# Editing an antibody against Marinitoga PC4

The binder covers a patch of strands and adjoining loops on transcriptional coactivator p15 (PC4) from Marinitoga, a surface that mixes aromatic and charged side chains. It is an antibody Fv, with heavy and light chains each numbered sequentially. All structures and outcomes here are computed predictions about the interface, not measurements.

Target: MKEFDKNTREKVRIFIEEYAGKQLLHIRVFYQDLDGEWKPTKKGISLRLELAEKVLRGALDELKAGV

Starting design: VH: EVKLVESGGGLVQPGGSLSLSCAASGFTFSKYNMTWVRQPPGKALEWLALIRSKSKGETTEYSASVKGRFTISRDNSQSILYLQMNALRAEDSATYYCTRLFEHFGLSAYWGQGTTLTVSS VL: DIQMTQSPASLSVSVGETVTITCRATKNIIYSLAWYQQKQGRSPQLLVYAAELLVDGVPSRFSGSGSGTQFSLRINSLQSEDFGNYYCQHNHNKRITFGGGTKLEIK

A model of the two together, with the target as the first chain:
Amino acid sequence: MKEFDKNTREKVRIFIEEYAGKQLLHIRVFYQDLDGEWKPTKKGISLRLELAEKVLRGALDELKAGV
Amino acid sequence: EVKLVESGGGLVQPGGSLSLSCAASGFTFSKYNMTWVRQPPGKALEWLALIRSKSKGETTEYSASVKGRFTISRDNSQSILYLQMNALRAEDSATYYCTRLFEHFGLSAYWGQGTTLTVSS
Amino acid sequence: DIQMTQSPASLSVSVGETVTITCRATKNIIYSLAWYQQKQGRSPQLLVYAAELLVDGVPSRFSGSGSGTQFSLRINSLQSEDFGNYYCQHNHNKRITFGGGTKLEIK
């Protein structure tokens, strides 16, 4: 799992979760609740691994174009 | 294939003790948080206990209904989850399920078939 | 502790109808909610996690929605295999809680 600070109560988490022999890449905002637990929010995407590679390469290409 | 198989259920008198076990296969057992959940006949599911993965120190949590009477434990070398149950009462009669949580969402992903405990005098 | 109120407790409906089952939490659980289906004599099976993520192999007629304190499971165009019990679950403050369940029966 990779994790990046977004603000004081939010982090961006990147991880792979397995279920029933299938793997999804999740890029999702997690929120720290009042008890200090990190919980998923609705902000994020969940992609099959083959699509995730294409999307991430596209994102890197957009960044290299100097947006 | 992820597989969870509970065993050790049976008939016990009130005040008695019983140990349940759950044999896990098809995944790296030590990596995952595990729980016990029970269901009395015709009633709702009730969470009982949680034990964390090896990397999280195998710390435990209990529901108020069983704290002090039940003990969750794990053997990572044999891939077995345990529930030691003491001071059993009639209201502990239920089917007991072992569950594996998601690694990152903290929700029950996989369930065993269950083992049944009956506490009667 | 967080209480989960699941409603309705039971429904009697016909094949082909659309139903909505709700769970209400006493505190904000954000998106930390799962839905399970339990058929007679079987263990629960996961349908939805993180409130809206449908597990692979679950028919698209199932959908989860909601956030914060109020959540729904919608089943479009019910099939005969959809009858059974439905439970919501959340994880909060190192504890796990299930809703009281909804029995979905054929009319």
């Amino acid at each position: 799992m990779k994790e990046f600070d977004k603000n004081t109560r939010e982090k961006v988490r990147i991880f792979i979760e397995e279920y029933a022999g299938k793997q999804l890449l999740h890029i999702r905002v997690f929120y720290q609740d009042l008890d200090g637990e990190w919980k998923p929010t609705k902000k994020g995407i969940s992609l099959r691994l083959e699509l995730a590679e294409k999307v991430l390469r596209g994102a890197l290409d957009e960044l290299k174009a100097g947006v | 294939e992820v597989k969870l198989v509970e065993s050790g259920g049976g008939l016990v008198q009130p005040g008695g003790s019983l140990s349940l076990s759950c044999a896990a296969s098809g995944f790296t057992f030590s990596k995952y948080n595990m729980t016990w959940v029970r269901q009395p006949p015709g009633k709702a599911l009730e969470w009982l206990a949680l034990i964390r993965s090896k990397s999280k120190g195998e710390t435990t949590e209990y529901s108020a209904s069983v704290k002090g009477r039940f003990t969750i434990s794990r053997d990572n070398s044999q891939s077995i989850l345990y529930l030691q149950m003491n001071a059993l009462r009639a209201e502990d009669s239920a089917t007991y399920y072992c569950t594996r949580l998601f690694e990152h969402f903290g929700l029950s992903a996989y369930w065993g078939q269950g083992t049944t405990l009956t506490v009667s005098s | 502790d967080i209480q989960m109120t699941q409603s309705p407790a039971s429904l009697s409906v016909s094949v082909g109808e659309t139903v909505t089952i709700t769970c209400r939490a006493t505190k904000n659980i954000i998106y930390s909610l799962a839905w399970y289906q339990q058929k007679q004599g079987r263990s629960p099976q996961l349908l939805v996690y993180a409130a809206e993520l449908l597990v692979d192999g679950v028919p698209s007629r199932f959908s989860g929605s909601g956030s914060g304190t109020q959540f729904s499971l919608r089943i479009n165009s019910l099939q005969s295999e959809d009858f059974g019990n439905y439970y919501c679950q959340h994880n909060h403050n190192k504890r796990i809680t299930f809703g009281g369940g909804t029995k979905l029966e054929i009319k």

## Trial 1: light I to V at position 30

Does predicted binding survive this shorter CDR-L1 side chain intact?

Result: Yes, intact, though the starting design stays. Valine keeps target T41 and trades target Y31 for K39, so a similar branched side chain apparently serves equally well.

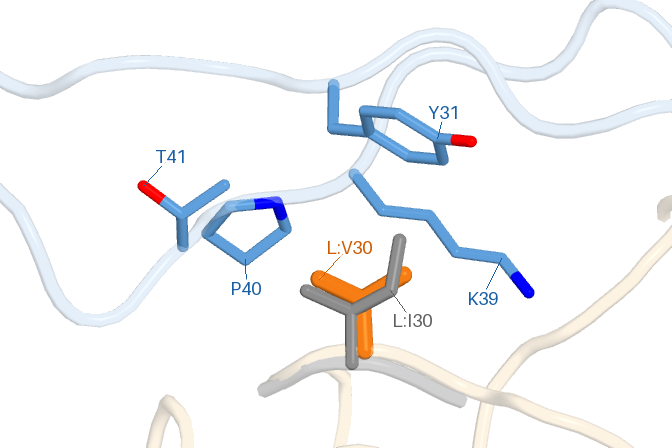
Light I to V at position 30 (old side chain gray, new orange), with target Y31, K39, P40 and T41 in blue. In every panel, a dashed line is a polar contact in that particular model; the text goes by what most predictions agree on, which may be fewer bonds.

## Trial 2: heavy F to P at position 105

What's the predicted binding outcome of proline in CDR-H3?

Result: A large reduction, with no reliable placement of the binder. Phenylalanine rests against target F15, E17, H26 and P40. Proline probably reaches less of this surface and constrains the loop.

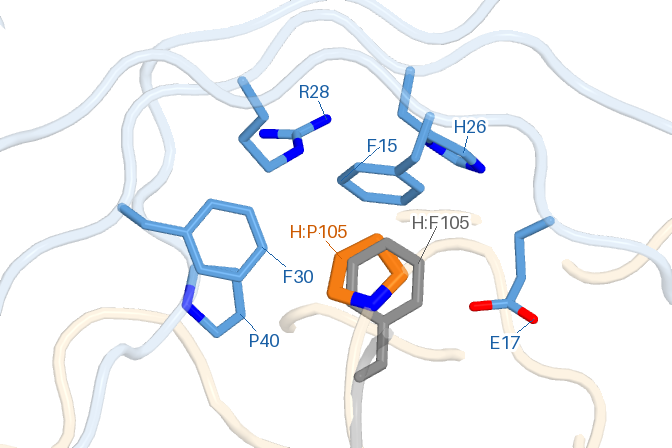
Heavy F to P at position 105, overlaid on the earlier pose, with target F15, E17, H26 and P40.

## Trial 3: light I to Y at position 29 and Y to G at 31

Would this CDR-L1 variant be expected to bind less well than the best design so far?

Result: Yes, less well. The new tyrosine reaches target Y31 and T41, but glycine replaces a ring touching target P40, T41 and K42 with a backbone bond to K42. Lost hydrogen bonds elsewhere, to target E18 and K39, may contribute.

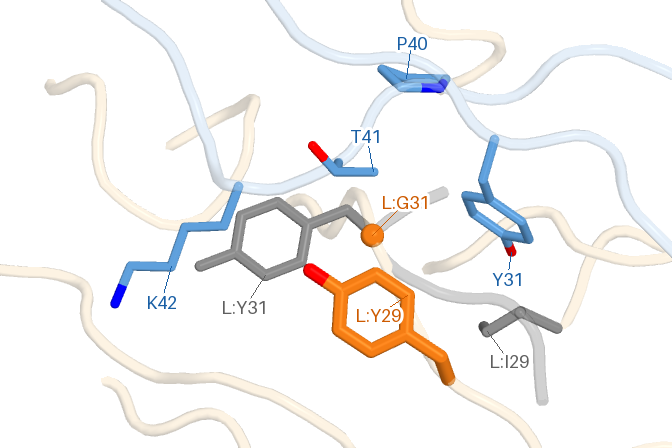
Light I to Y at position 29 and Y to G at 31, with target Y31, P40, T41 and K42.

## Trial 4: heavy F to V at position 102, H to L at 104 and A to T at 109

Will these CDR-H3 edits let the modelled binder engage more strongly?

Result: No, far less strongly, and its position becomes uncertain. The original residues cover target M1, F15, E17 and Y19. Removing two rings may undo that fit, but no edit is isolated.

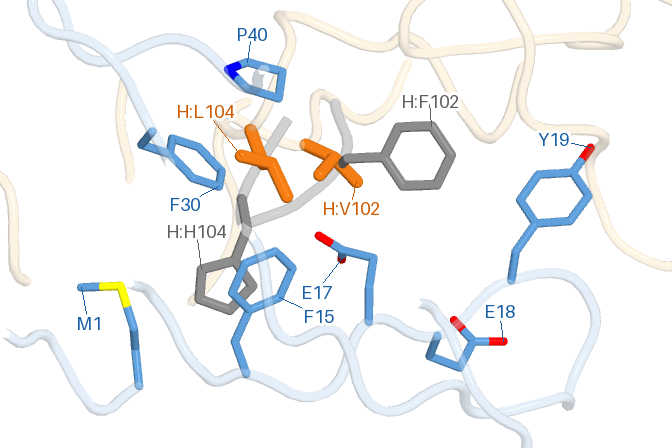
Heavy F to V at position 102 and H to L at 104, overlaid on the earlier pose, with target M1, F15, E17 and Y19.

## Trial 5: heavy H to Y at position 104; light V to A at 55

Does predicted binding survive these CDR-H3 and CDR-L2 edits intact?

Result: Yes, and it improves, so both carry forward. Tyrosine retains histidine's contacts with target M1, F15 and E17, and alanine still touches target Y19. Heavy F105 gains a backbone bond to target E17, perhaps reflecting a better-seated loop.

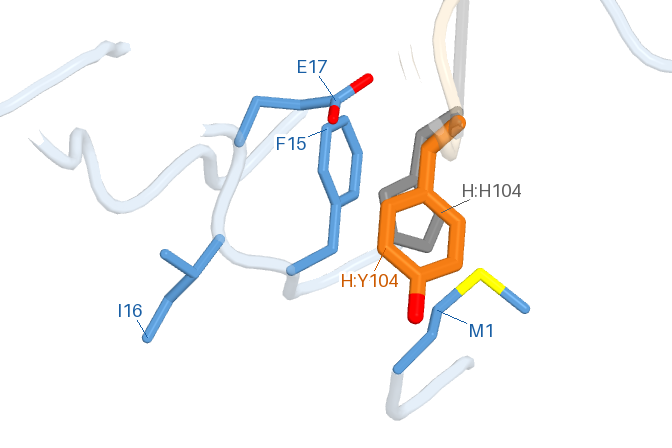
Heavy H to Y at position 104, with target M1, F15 and E17.

## Trial 6: light I to F at position 30 and S to Y at 32

What's the computed binding outcome of two more rings in CDR-L1?

Result: A reduction. Phenylalanine keeps target Y31 and K39 but loses T41, while position 32 moves from target K39 to P40. The added bulk seems to shift contacts without extending them.

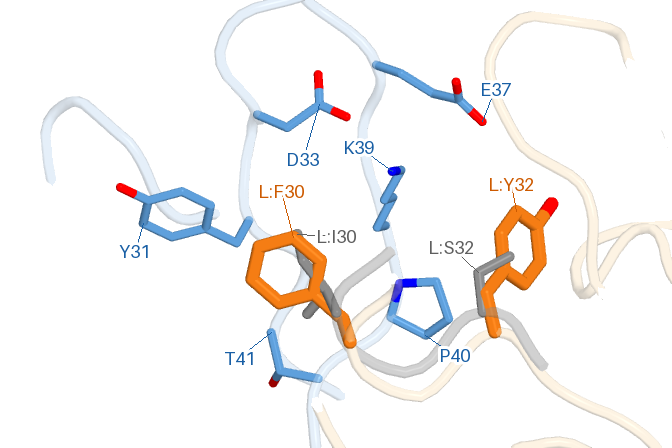
Light I to F at position 30 and S to Y at 32, with target Y31, K39, P40 and T41.

## Trial 7: heavy Y to A at position 104

Would this CDR-H3 alanine variant be predicted to bind less well than the best design so far?

Result: Yes, far less well, with no dependable bound structure. Alanine's methyl group probably cannot replace a ring lying against target M1, F15 and E17.

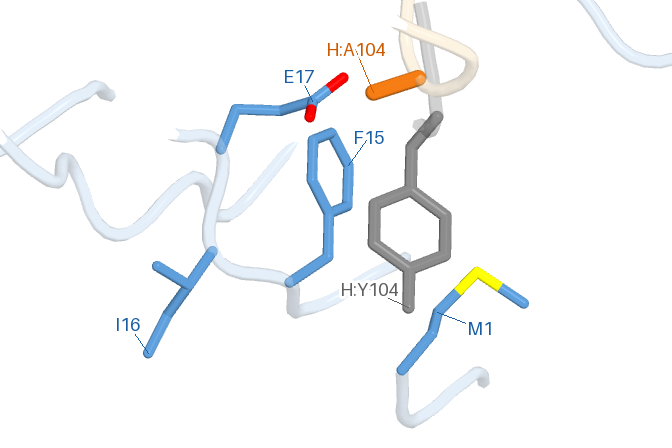
Heavy Y to A at position 104, overlaid on the earlier pose, with target M1, F15 and E17.

## Trial 8: heavy Y to I at position 110; light I to W at 30 and K to L at 94

Will these CDR-H3, CDR-L1 and CDR-L3 edits strengthen predicted engagement?

Result: No, they weaken it. Isoleucine still touches target Y19 but cannot make tyrosine's hydrogen bonds to E18 and A20, a plausible cost. Tryptophan trades target T41 for D33, and leucine loses a marginal contact with target E37.

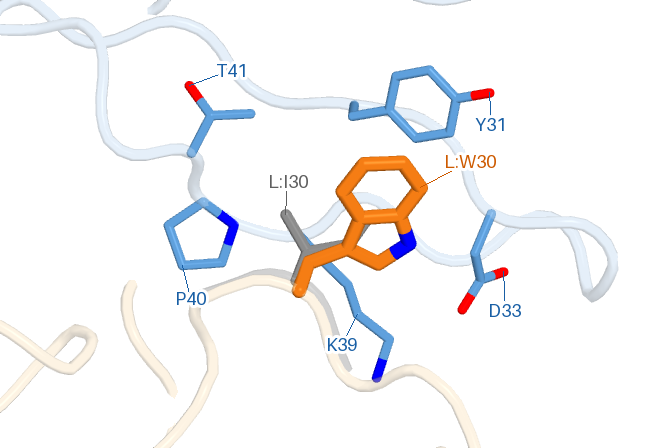
Light I to W at position 30, with target Y31, D33, K39 and T41.

## Trial 9: heavy L to F at position 107; light Y to D at 31

Does modelled binding survive these CDR-H3 and CDR-L1 edits intact?

Result: Yes, and it improves; both are kept. Aspartate gives up target P40, stays against T41 and K42, and hydrogen-bonds to the K42 backbone. An acid plausibly suits that lysine's surroundings. Neither residue at heavy 107 touches the target steadily, though an indirect effect is possible.

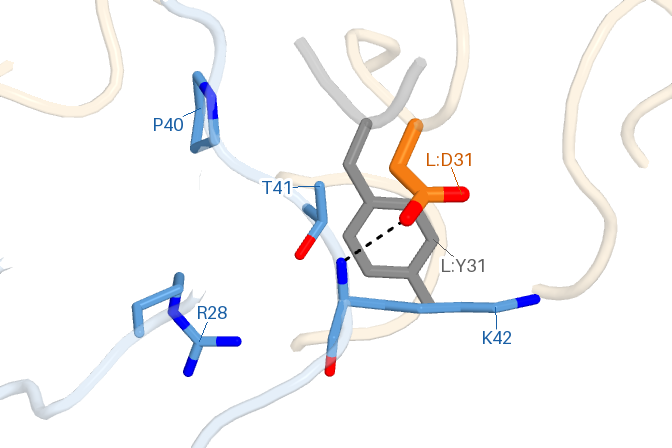
Light Y to D at position 31, with target P40, T41 and K42.

## Trial 10: heavy F to H at position 105; light H to K at 92 and K to N at 94

What's the predicted binding outcome of these CDR-H3 and CDR-L3 edits?

Result: A large reduction, leaving the binder's placement unresolved. Heavy F105 spans target F15, E17, H26, R28 and P40, whereas the two light residues only graze the target. The more polar histidine is therefore a suspect, though untested alone.

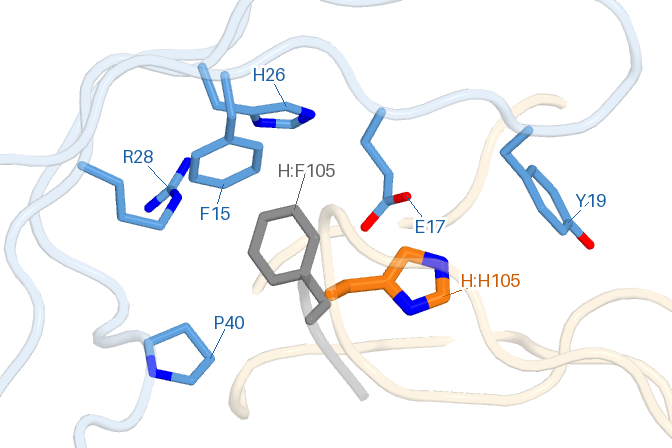
Heavy F to H at position 105, overlaid on the earlier pose, with target F15, H26, R28 and P40.

## Trial 11: light N to G at position 93

Would this CDR-L3 glycine variant be expected to bind less well than the best design so far?

Result: No, it would bind better, and it carries forward. Asparagine only brushes target E37. Glycine forms backbone bonds with target D33 and K39, and light K94 adds one to target D35. Glycine's flexibility may let the loop settle closer.

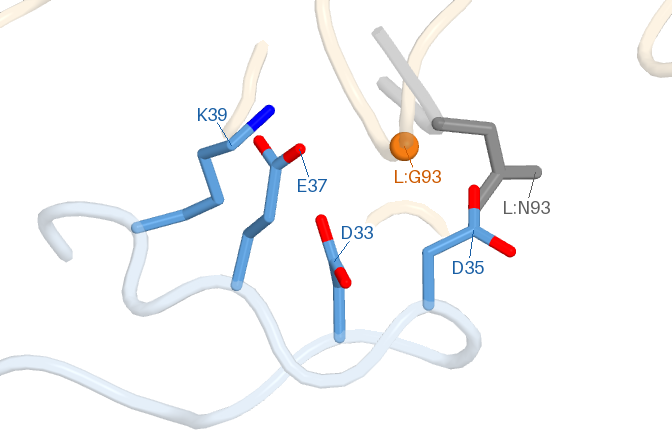
Light N to G at position 93, with target D33, D35, E37 and K39.

## Trial 12: heavy E to K at position 103

Will this CDR-H3 charge reversal let the modelled binder engage more strongly?

Result: No, about as strongly, so it is set aside. Lysine removes a like-charge pairing with target E17, but both residues make the same backbone bond to it, which may matter more than charge.

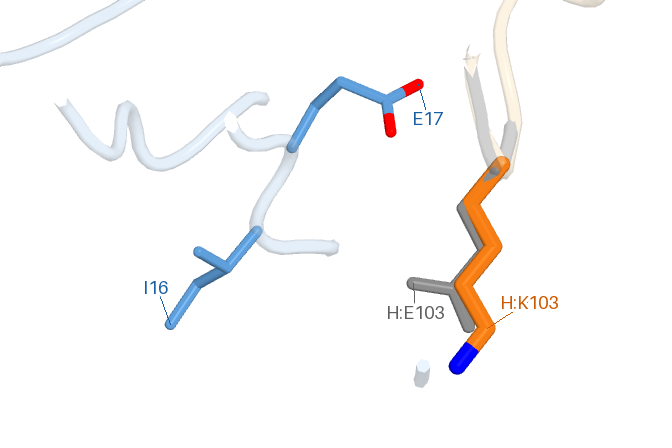
Heavy E to K at position 103, with target I16 and E17.

## Trial 13: heavy Y to H at position 104

Does predicted binding survive restoring this CDR-H3 histidine?

Result: Yes, intact, and tyrosine stays. Both rings touch target M1 and F15 while the backbone bonds to E17. Either seems sufficient, which cautions against crediting tyrosine alone for trial 5.

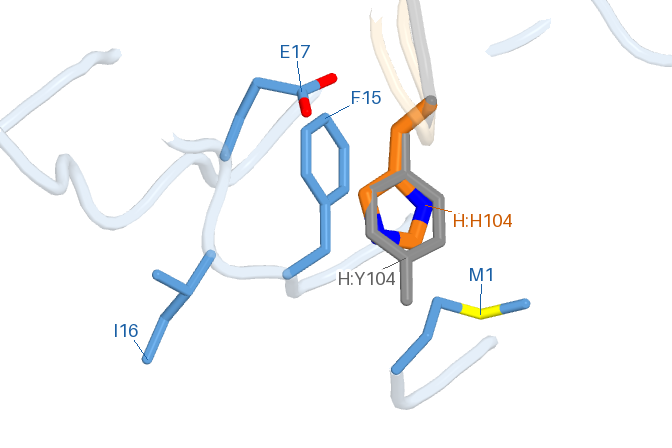
Heavy Y to H at position 104, with target M1, F15 and E17.

## Trial 14: heavy R to K at position 100; light L to F at 53

What's the computed binding outcome of these CDR-H3 and CDR-L2 edits?

Result: A large reduction. Lysine keeps the charge but loses arginine's salt bridge to target E18, suggesting that reach and geometry matter. Phenylalanine retains target R28 and adds K42, though it could still share the blame.

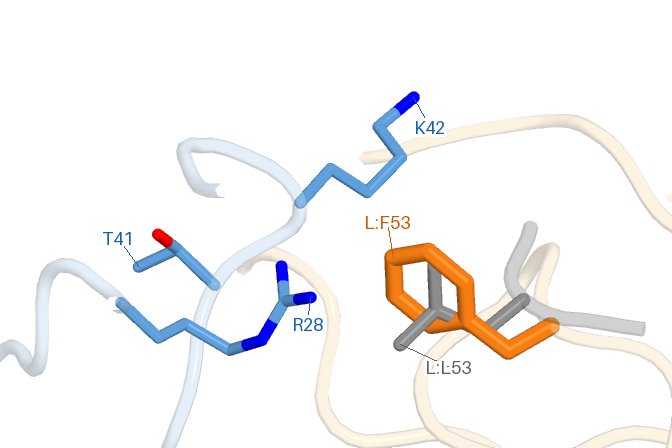
Light L to F at position 53, with target R28, T41 and K42.

## Trial 15: heavy E to K at position 103 and F to L at 105; light I to V at 30

Would this CDR-H3 and CDR-L1 variant be predicted to bind less well than the best design so far?

Result: No, it would bind better, and all three edits are kept. Leucine, also hydrophobic, holds phenylalanine's contacts except target R28. Lysine keeps the backbone bond to target E17, valine still touches target Y31, and light D31 gains a salt bridge to target K42. The lysine and valine edits each changed little alone, so leucine or the combination may be responsible.

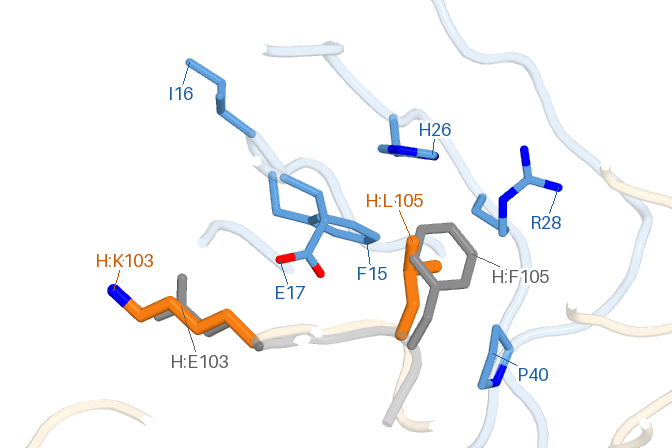
Heavy E to K at position 103 and F to L at 105, with target F15, E17, H26 and P40.

## Trial 16: heavy R to A at position 100; light D to V at 31 and A to Y at 50

Will these CDR-H3, CDR-L1 and CDR-L2 edits strengthen predicted engagement?

Result: No, they weaken it greatly. Alanine forfeits the salt bridge to target E18, and valine the one to K42. Tyrosine firms up a faint contact with target P40, but heavy L105 loses target P40 and H26, and heavy R52 its bridge to target E37. These losses probably add up.

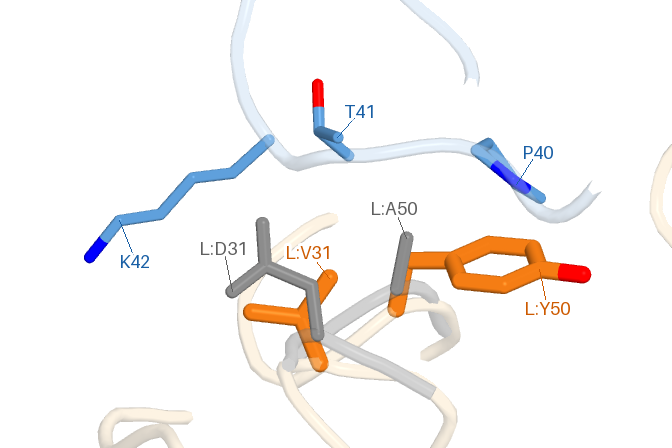
Light D to V at position 31 and A to Y at 50, with target P40, T41 and K42.

## Trial 17: light I to W at position 96

Does predicted binding survive this bulkier CDR-L3 residue intact?

Result: Yes, intact, and the edit is not kept. Neither side chain makes lasting contact with the target, which probably explains the indifference.

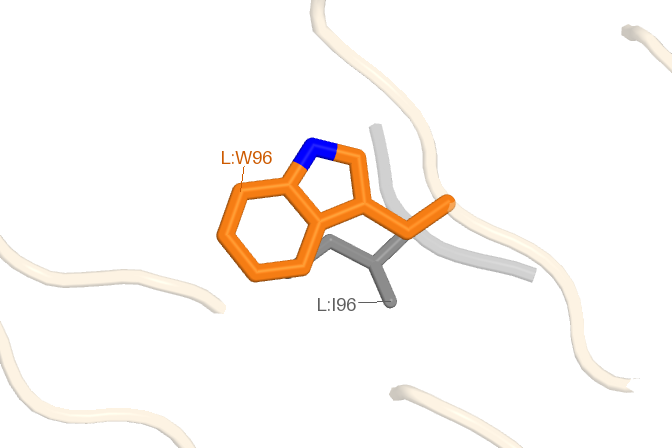
Light I to W at position 96, with no target residue close enough to draw.

## The final design

The overall best comes from trial 15, with a confidently modelled interface and far better predicted binding than the start. It carries heavy K103, Y104, L105 and F107, and light V30, D31, A55 and G93.

Final design: VH: EVKLVESGGGLVQPGGSLSLSCAASGFTFSKYNMTWVRQPPGKALEWLALIRSKSKGETTEYSASVKGRFTISRDNSQSILYLQMNALRAEDSATYYCTRLFKYLGFSAYWGQGTTLTVSS VL: DIQMTQSPASLSVSVGETVTITCRATKNIVDSLAWYQQKQGRSPQLLVYAAELLADGVPSRFSGSGSGTQFSLRINSLQSEDFGNYYCQHNHGKRITFGGGTKLEIK

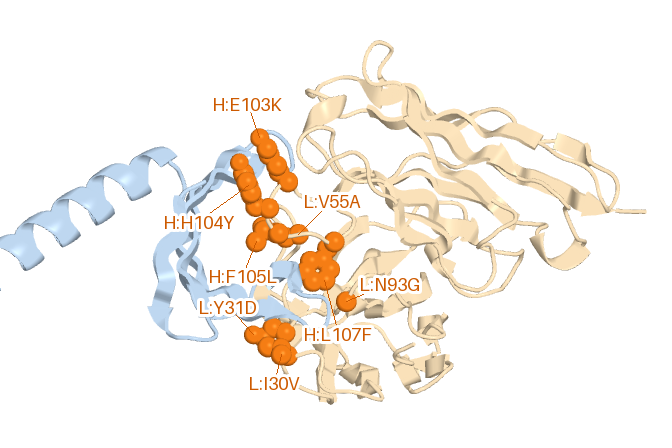
The final complex, target pale blue and binder pale orange, with changed side chains as orange spheres.

## What this target wants

The predictions favor a CDR-H3 whose backbone bonds to target E17, with a ring (Y or H) at heavy 104 against target M1 and F15, and a hydrophobic residue (L or F) at heavy 105 against target F15, H26 and P40. They also favor keeping heavy R100 and Y110 paired with target E18, and heavy F102 beside target Y19, although these change only alongside other edits.

On the light chain, they favor glycine at 93 for backbone bonds to target D33 and K39 and, less certainly, aspartate at 31 beside target K42 and a modest branched residue at 30.

They argue against alanine at heavy 104 and proline at heavy 105. Combined edits also warn against histidine at heavy 105, large rings at light 30, and giving up the salt bridges to target E18 and K42.